# Designing a nanobody against a BolA-like protein

The target is a BolA-like protein with this sequence: MSVARGVYSARIREKLTQALNPSRLVLIDESHKHAGHREDSGLGETHFRLEIVSSSFEGERLVARHRKVYDILKEELEERVHALSLSTRTPEEAPEEAPEEAPKEAPQKGTE

The starting nanobody, numbered sequentially rather than by an antibody scheme: QVQLVETGGGLVQPGGSLRLSCTASGFISELSAMNWVRQAPGKGLEWLSRIIVINDVTKYADSVKGRFTISRDNAKNTLYLQMNSLQPDDTAVYFCARSPSDSGPDVGLMDSWGQGTQVTVSS

Modelled complex:
């Protein structure tokens, strides 16, 4: 059904889970916000928002955390993904964050 | 604050090659992407390529993939675009631009721009 549309999403989840063992992983395809770009072929998976909570970030400054994520996802960033919006925290920095399935923002458009 | 200056534009014959440089004065955060964007006569801005500063991962628009190569020299604070197999429709003003690494090819989110360098491909 959506497997072809979710191929890069599945790869990203698997690679980040294996590398970072996150306690929270939120991956949102935001490609629809950039649909005017003709390079995306209309199949999505070009812009992702990532929220990652992992103890593997302990003792690391923001740049080091981001480098780690960019290195893990190097192939995806070369092949398909234009941009990643990253939030990288330790469990101590985000102990009260809501689960990723909670609807933080209501859908603003019912049709798209 | 960063200032960006492009050089290396000029007139070149179809099939020729040209290398553009973009020298930055000032600090470029490792959380940046550096981009090449062009504007052909009478057209809008077309994003071409970006290199992510933190790990040098590159990406290209389909229109230039295989012909253009983006690279950086960190020691010289300089971004390059090697352009091969140039054709008349590559004629444009070429800009380098800095964006946050989370912006992608959205030219409206690029926060520092050079003045541009003209590339003309004509026999």
């Amino acid at each position: 059904m959506s497997v072809a549309r979710g191929v890069y999403s599945a790869r990203i989840r698997e690679k980040l889970t294996q590398a970072l063992n996150p306690s929270r992983l939120v991956l949102i395809d935001e490609s629809h916000k950039h649909a005017g770009h003709r390079e995306d072929s209309g199949l999505g998976e070009t812009h992702f928002r990532l929220e990652i909570v992992s103890s593997s970030f302990e003792g690391e400054r923001l740049v080091a955390r981001h480098r780690k994520v960019y290195d893990i996802l190097k192939e995806e960033l070369e092949e398909r993904v234009h941009a990643l919006s990253l939030s990288t925290r330790t469990p101590e920095e985000a102990p009260e964050e809501a689960p990723e399935e909670a609807p933080k923002e209501a859908p603003q458009k019912g049709t798209e | 604050q960063v200032q960006l200056v492009e050089t290396g534009g000029g007139l070149v014959q179809p099939g020729g090659s040209l290398r553009l440089s973009c020298t930055a004065s000032g600090f470029i955060s490792e959380l940046s992407a550096m981009n090449w964007v062009r504007q052909a006569p009478g057209k809008g801005l077309e994003w071409l390529s970006r290199i992510i500063v933190i790990n040098d991962v590159t990406k290209y628009a389909d229109s230039v993939k295989g012909r253009f190569t983006i690279s950086r020299d960190n020691a010289k604070n300089t971004l390059y675009l090697q352009m091969n197999s140039l054709q008349p429709d590559d004629t444009a003003v070429y800009f380098c631009a800095r964006s946050p690494s989370d912006s992608g090819p959205d030219v409206g989110l690029m926060d520092s721009w050079g003045q541009g360098t003209q590339v003309t491909v004509s026999s």

All structures and outcomes here come from computational prediction, and none has been measured.

## CDR1 and CDR3

What does A33S do in the binder's CDR1?

It is predicted to improve binding, and this variant becomes the parent, the design on which further mutations are made. Neither alanine nor the more polar serine keeps steady contact with the target, so the contacts do not explain the gain.

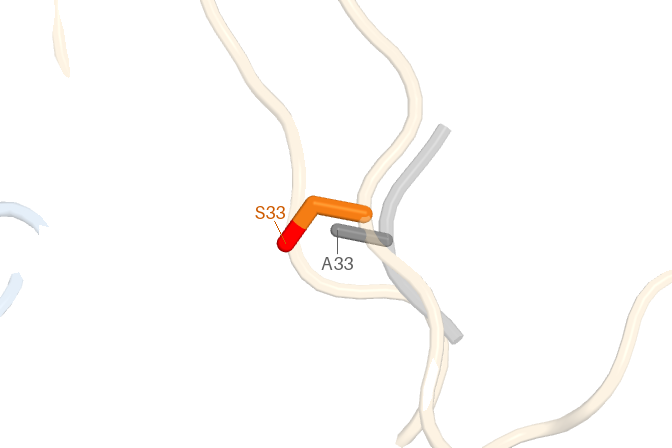
A33S, with the old side chain gray and the new one orange; target residues, blue in close-ups, are too distant to appear here. The close-ups each come from a single predicted structure, whose polar contacts are dashed; only those that persist from model to model count as bonds in the text.

What happens with S101I in CDR3?

Predicted affinity is higher, and the mutation is carried forward. In the parent, Ser101 only grazes target Tyr70, Ala83 and Leu84, whereas isoleucine packs against Tyr70, whose aromatic ring probably suits a larger nonpolar neighbor. Elsewhere, binder Leu31 gains contact with target Val63, and binder Pro105 loses contact with target His37.

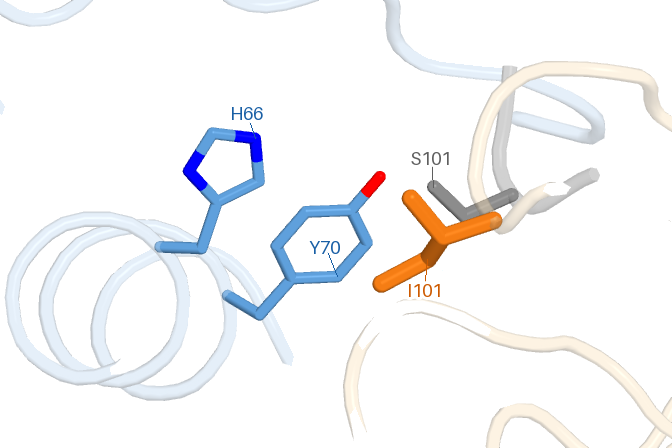
S101I with target His66 and Tyr70.

## CDR2 and CDR3 along the target's helical face

How does V57I in CDR2 compare with the parent?

It is predicted to be neutral, so Val57 stays. Both side chains rest against target Lys74, Leu77 and Glu78, and the extra carbon finds no new partner.

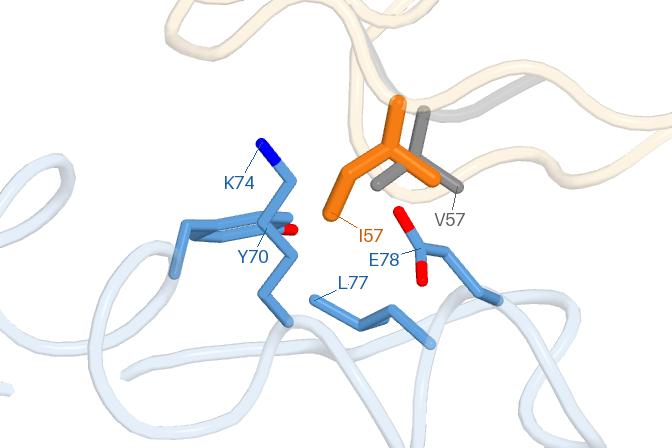
V57I with target Tyr70, Lys74, Leu77 and Glu78.

What is the effect of I101A in CDR3?

This mutation is predicted to impair binding and is dropped. Like the original serine, alanine only skims target Tyr70, Ala83 and Leu84. This supports the idea that position 101 needs enough reach to pack on Tyr70.

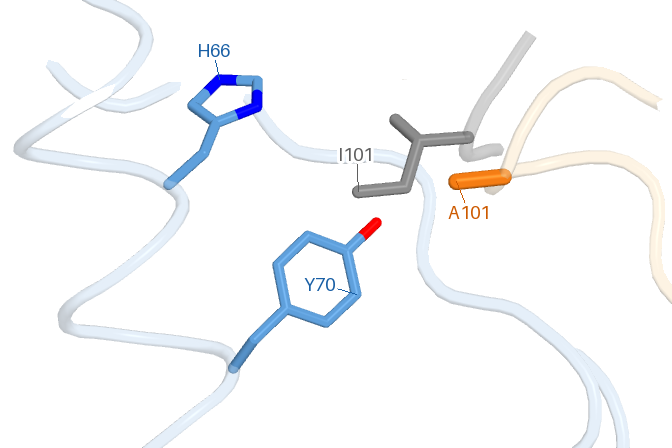
I101A beside target His66 and Tyr70.

How does the binder respond to N55F in CDR2?

Predicted affinity is far lower, and the parent stands. Asn55 lies against target Tyr70 and hydrogen-bonds to its backbone, a bond that a phenylalanine side chain cannot make. That loss is a plausible cause, but the variant cannot be placed reliably on the target, so its contacts are unknown.

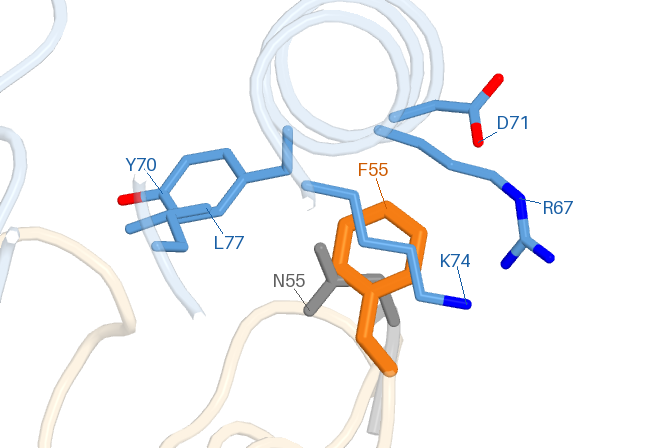
N55F with target Arg67, Tyr70, Asp71, Lys74 and Leu77.

## CDR3 and the target's strand, loops and helix

What follows from G104Y in CDR3?

It is predicted to be strongly deleterious, so Gly104 stays. Glycine lightly touches target His82 and Ala83. Tyrosine packs against target His47 and His82, but binder Leu31 loses contact with target His66. The loop may need glycine's small size or backbone freedom to seat the rest of the binder.

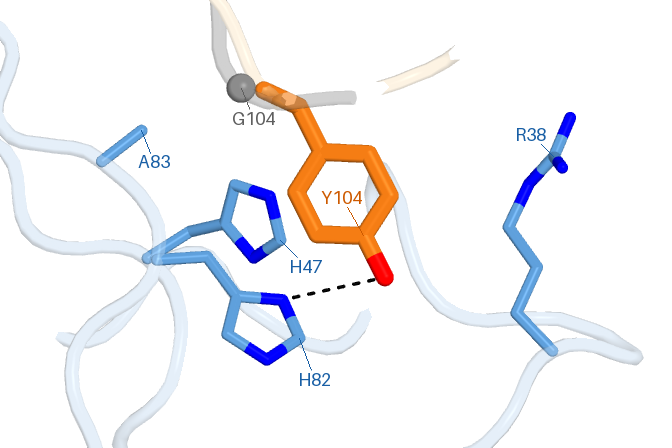
G104Y among target Arg38, His47, His82 and Ala83.

What about D102T in the same loop?

Predicted affinity is lower, and the mutation is not kept. Asp102 makes only glancing contact with the target strand at Ala83, Leu84 and Ser85. Threonine settles against Ser85, while binder Leu31 loses target Val63. The added packing apparently does not make up for losing the charge or the CDR1 contact.

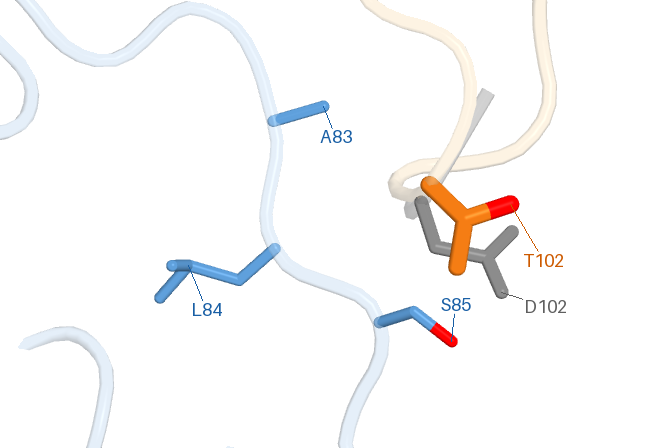
D102T with target Ala83, Leu84 and Ser85.

And how does D102F fare?

It is predicted to impair binding severely, so Asp102 remains. The ring only brushes target Ala83 and Leu84, the binder shifts position, and its Ile54 loses contact with target His66. Both replacements suggest that aspartate's charge or shape matters more than its sparse contacts imply.

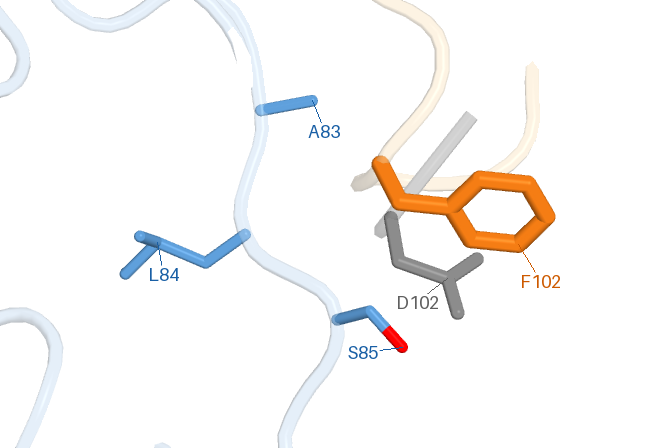
D102F with target Ala83, Leu84 and Ser85.

What does I101M do in CDR3?

Predicted affinity is about the same, and the parent keeps Ile101. Methionine packs on target Tyr70 as isoleucine does, suggesting that a medium-sized hydrophobic side chain serves whether or not it is branched.

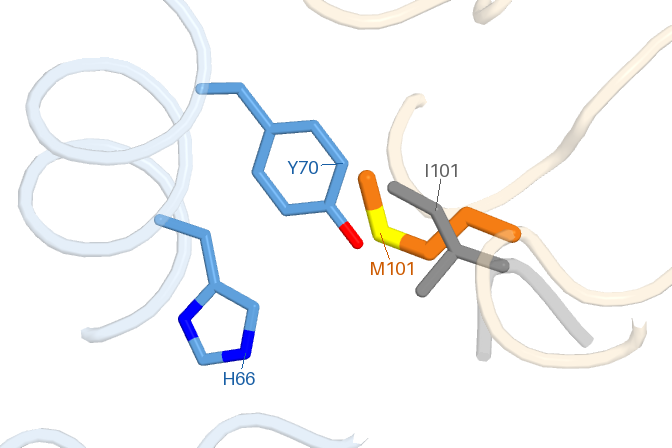
I101M beside target His66 and Tyr70.

How does P105L in CDR3 affect the design?

The mutation is predicted to be beneficial and joins the parent. Proline contacts target His82, and leucine keeps that contact while also reaching target Arg38. Its longer side chain may lie along the nonpolar part of the arginine, and removing the proline ring may also let the loop adjust.

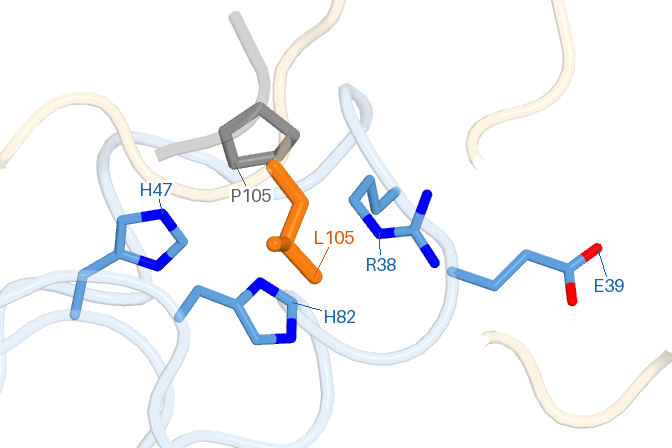
P105L with target Arg38, Glu39, His47 and His82.

What happens when I101Y is made in this parent's CDR3?

It is predicted to impair binding and is set aside. Isoleucine's packing against target Tyr70 disappears, and the new tyrosine finds no stable partner. Since isoleucine and methionine both fit, the ring is probably too bulky or rigid for this site.

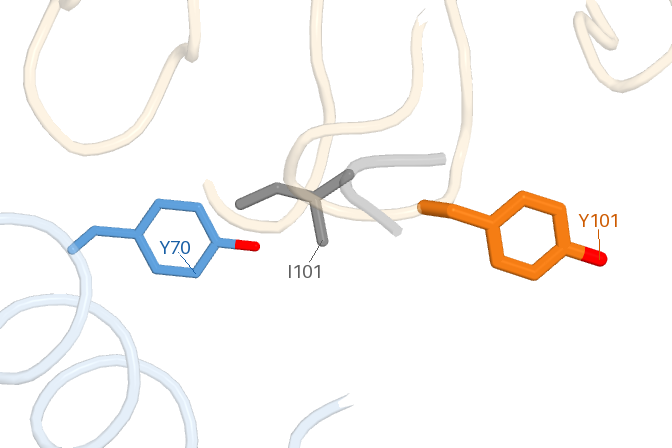
I101Y beside target Tyr70.

## Side chains across the CDR loops

What is the result of V57K in CDR2?

Predicted affinity is much lower, so Val57 stays. Valine sits against target Lys74, Leu77 and Glu78, but the lysine variant yields no dependable bound arrangement. As isoleucine is tolerated, a likely problem is placing a long, positive side chain beside nonpolar Leu77 and positive Lys74.

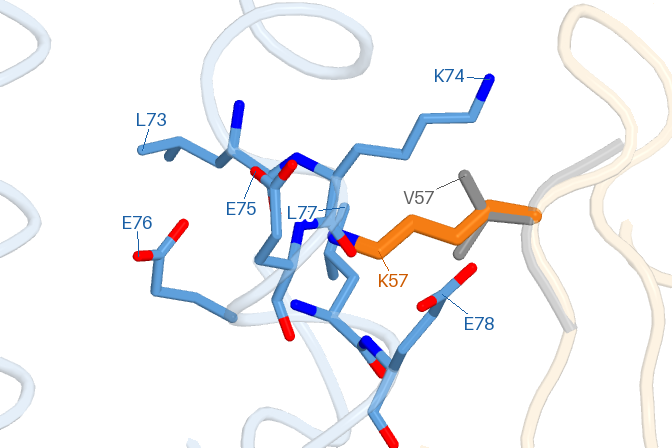
V57K overlaid on the parent's pose, with target Leu73 through Glu78.

How does L31F in CDR1 turn out?

It is predicted to be neutral and is not adopted. Leucine contacts target Val63 and His66, and phenylalanine extends this to target Leu62. Binder Ile54 also gains a backbone hydrogen bond to target Arg67, while binder Val57 loses target Glu78. There seems to be room for a ring, but no net benefit.

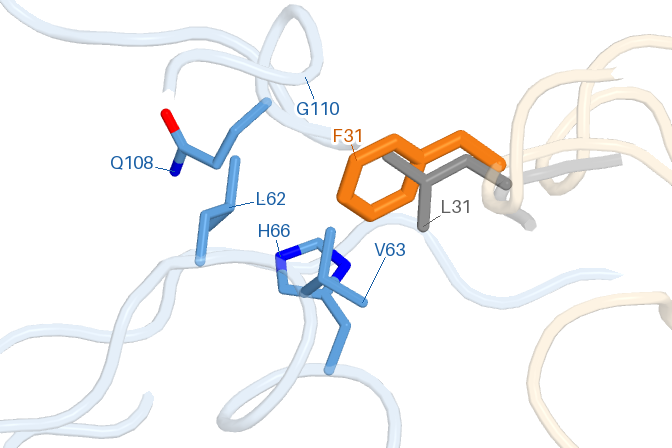
L31F with target Leu62, Val63, His66, Gln108 and Gly110.

What does L105Y do in CDR3?

This variant has far lower predicted affinity, and Leu105 is retained. Tyrosine packs against target His82 and hydrogen-bonds to it, and binder Lys59 gains contact with target Arg80, but leucine's contact with target Arg38 is lost. Proline also lacks that contact, so reaching Arg38 may be leucine's advantage, with tyrosine's bulk perhaps an added cost.

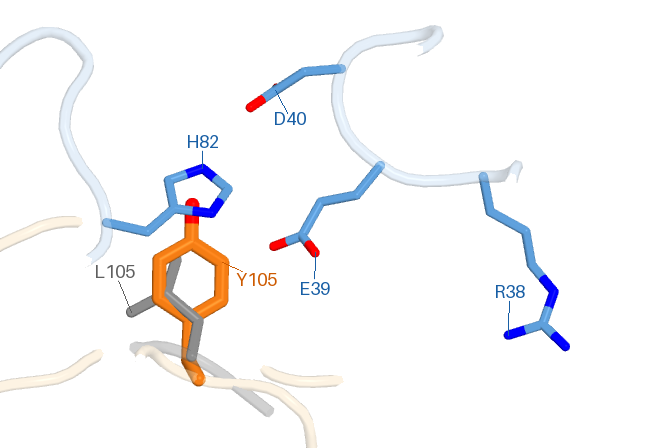
L105Y with target Arg38, Glu39, Asp40 and His82.

What comes of L109G, further along CDR3?

Predicted binding is essentially unchanged, and the parent stands. Neither residue has a lasting target contact, which may be why the side chain is dispensable. Binder Asp106 picks up a contact with target His37, to no evident advantage.

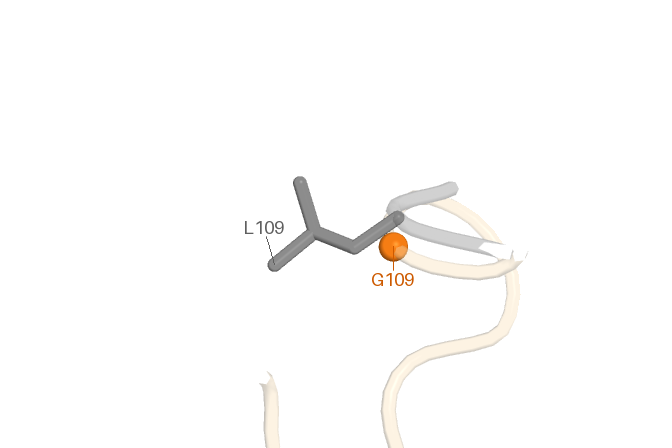
L109G, with no target residue near enough to draw.

How does I52W in CDR2 compare?

It is predicted to be neutral, so Ile52 stays. Both residues pack against target Tyr70 and Leu77. Binder Lys59 gains a hydrogen bond to the backbone of target Leu77, while binder Arg50 loses one to the backbone of target Val81 and binder Val57 loses its packing on Leu77. These changes may roughly cancel.

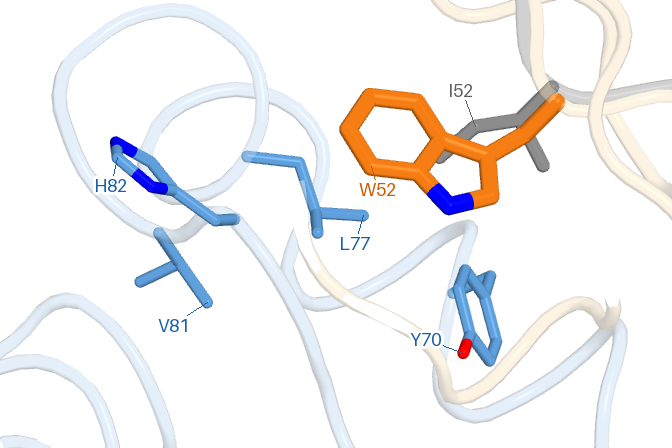
I52W with target Tyr70, Leu77, Val81 and His82.

And what of I52M?

Predicted affinity again holds level, leaving the parent in place. Methionine preserves the packing on target Tyr70 and Leu77, although binder Arg50 loses its bond to the target Val81 backbone and binder Asn55 no longer packs on Tyr70. The site appears to accept hydrophobic side chains of quite different shapes.

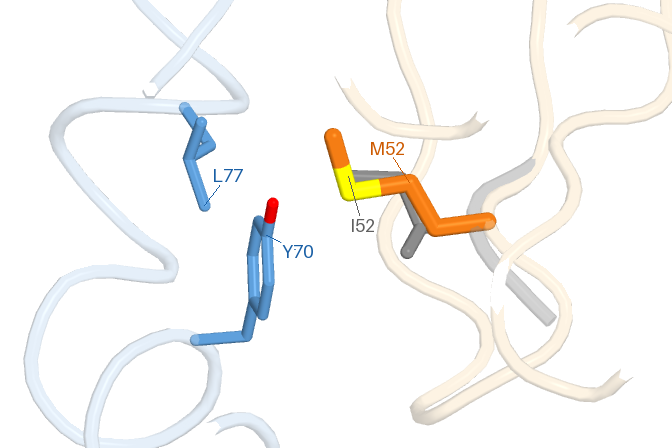
I52M beside target Tyr70 and Leu77.

What effect does F27K have in CDR1?

The mutation is predicted to be neutral and is not carried forward. Neither phenylalanine nor lysine engages the target steadily, which probably explains why so large a chemical change matters so little.

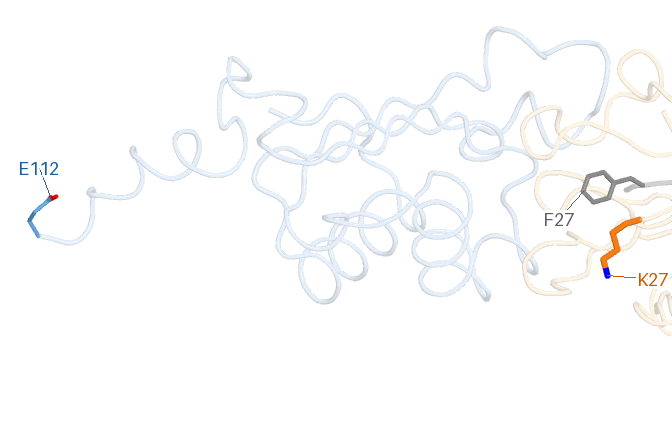
F27K with target Glu112.

## The whole interface

The best design is A33S+S101I+P105L. Its predicted affinity is far higher than that of the starting nanobody, and its interface is modelled with confidence.

Its sequence: QVQLVETGGGLVQPGGSLRLSCTASGFISELSSMNWVRQAPGKGLEWLSRIIVINDVTKYADSVKGRFTISRDNAKNTLYLQMNSLQPDDTAVYFCARSPIDSGLDVGLMDSWGQGTQVTVSS

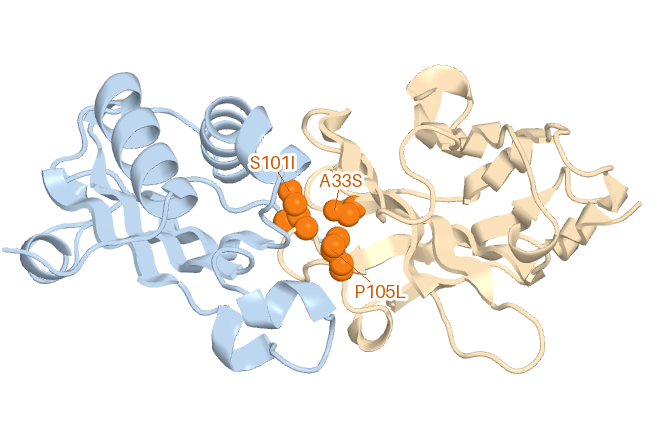
The final complex, with the target pale blue, the binder pale orange and the side chains of A33S+S101I+P105L as orange spheres.

On the target's helical face, the predictions favor broad hydrophobic cover. Binder Leu31 and Ile54 lie on target Val63 and His66, binder Ile52, Ile54 and Ile101 gather around target Tyr70, and binder Ile52 and Val57 meet target Leu77. Positions 31 and 52 tolerate larger nonpolar residues, position 57 takes valine or isoleucine, and position 101 does best with isoleucine or methionine. Against the target's loops, leucine is preferred at binder position 105, where it spans target Arg38 and His82. Serine is favored over alanine at binder position 33, for no visible reason.

Polar contacts accompany this packing. Binder Asn55 hydrogen-bonds to target Asp71 and the Tyr70 backbone. Binder Glu30 forms a salt bridge with target Arg67, binder Arg50 bonds to the target backbone at Leu77, Val81 and His82, and binder Lys59 does so at Glu78. The roles of Glu30, Arg50, Ile54 and Lys59 rest on the modelled structure alone, since no variant changes them.

The predictions favor keeping binder Asn55, Asp102 and Gly104. They argue against lysine at 57, small residues at 101, and the aromatic residues tried at 55, 101, 102, 104 and 105, even where a ring adds a contact of its own.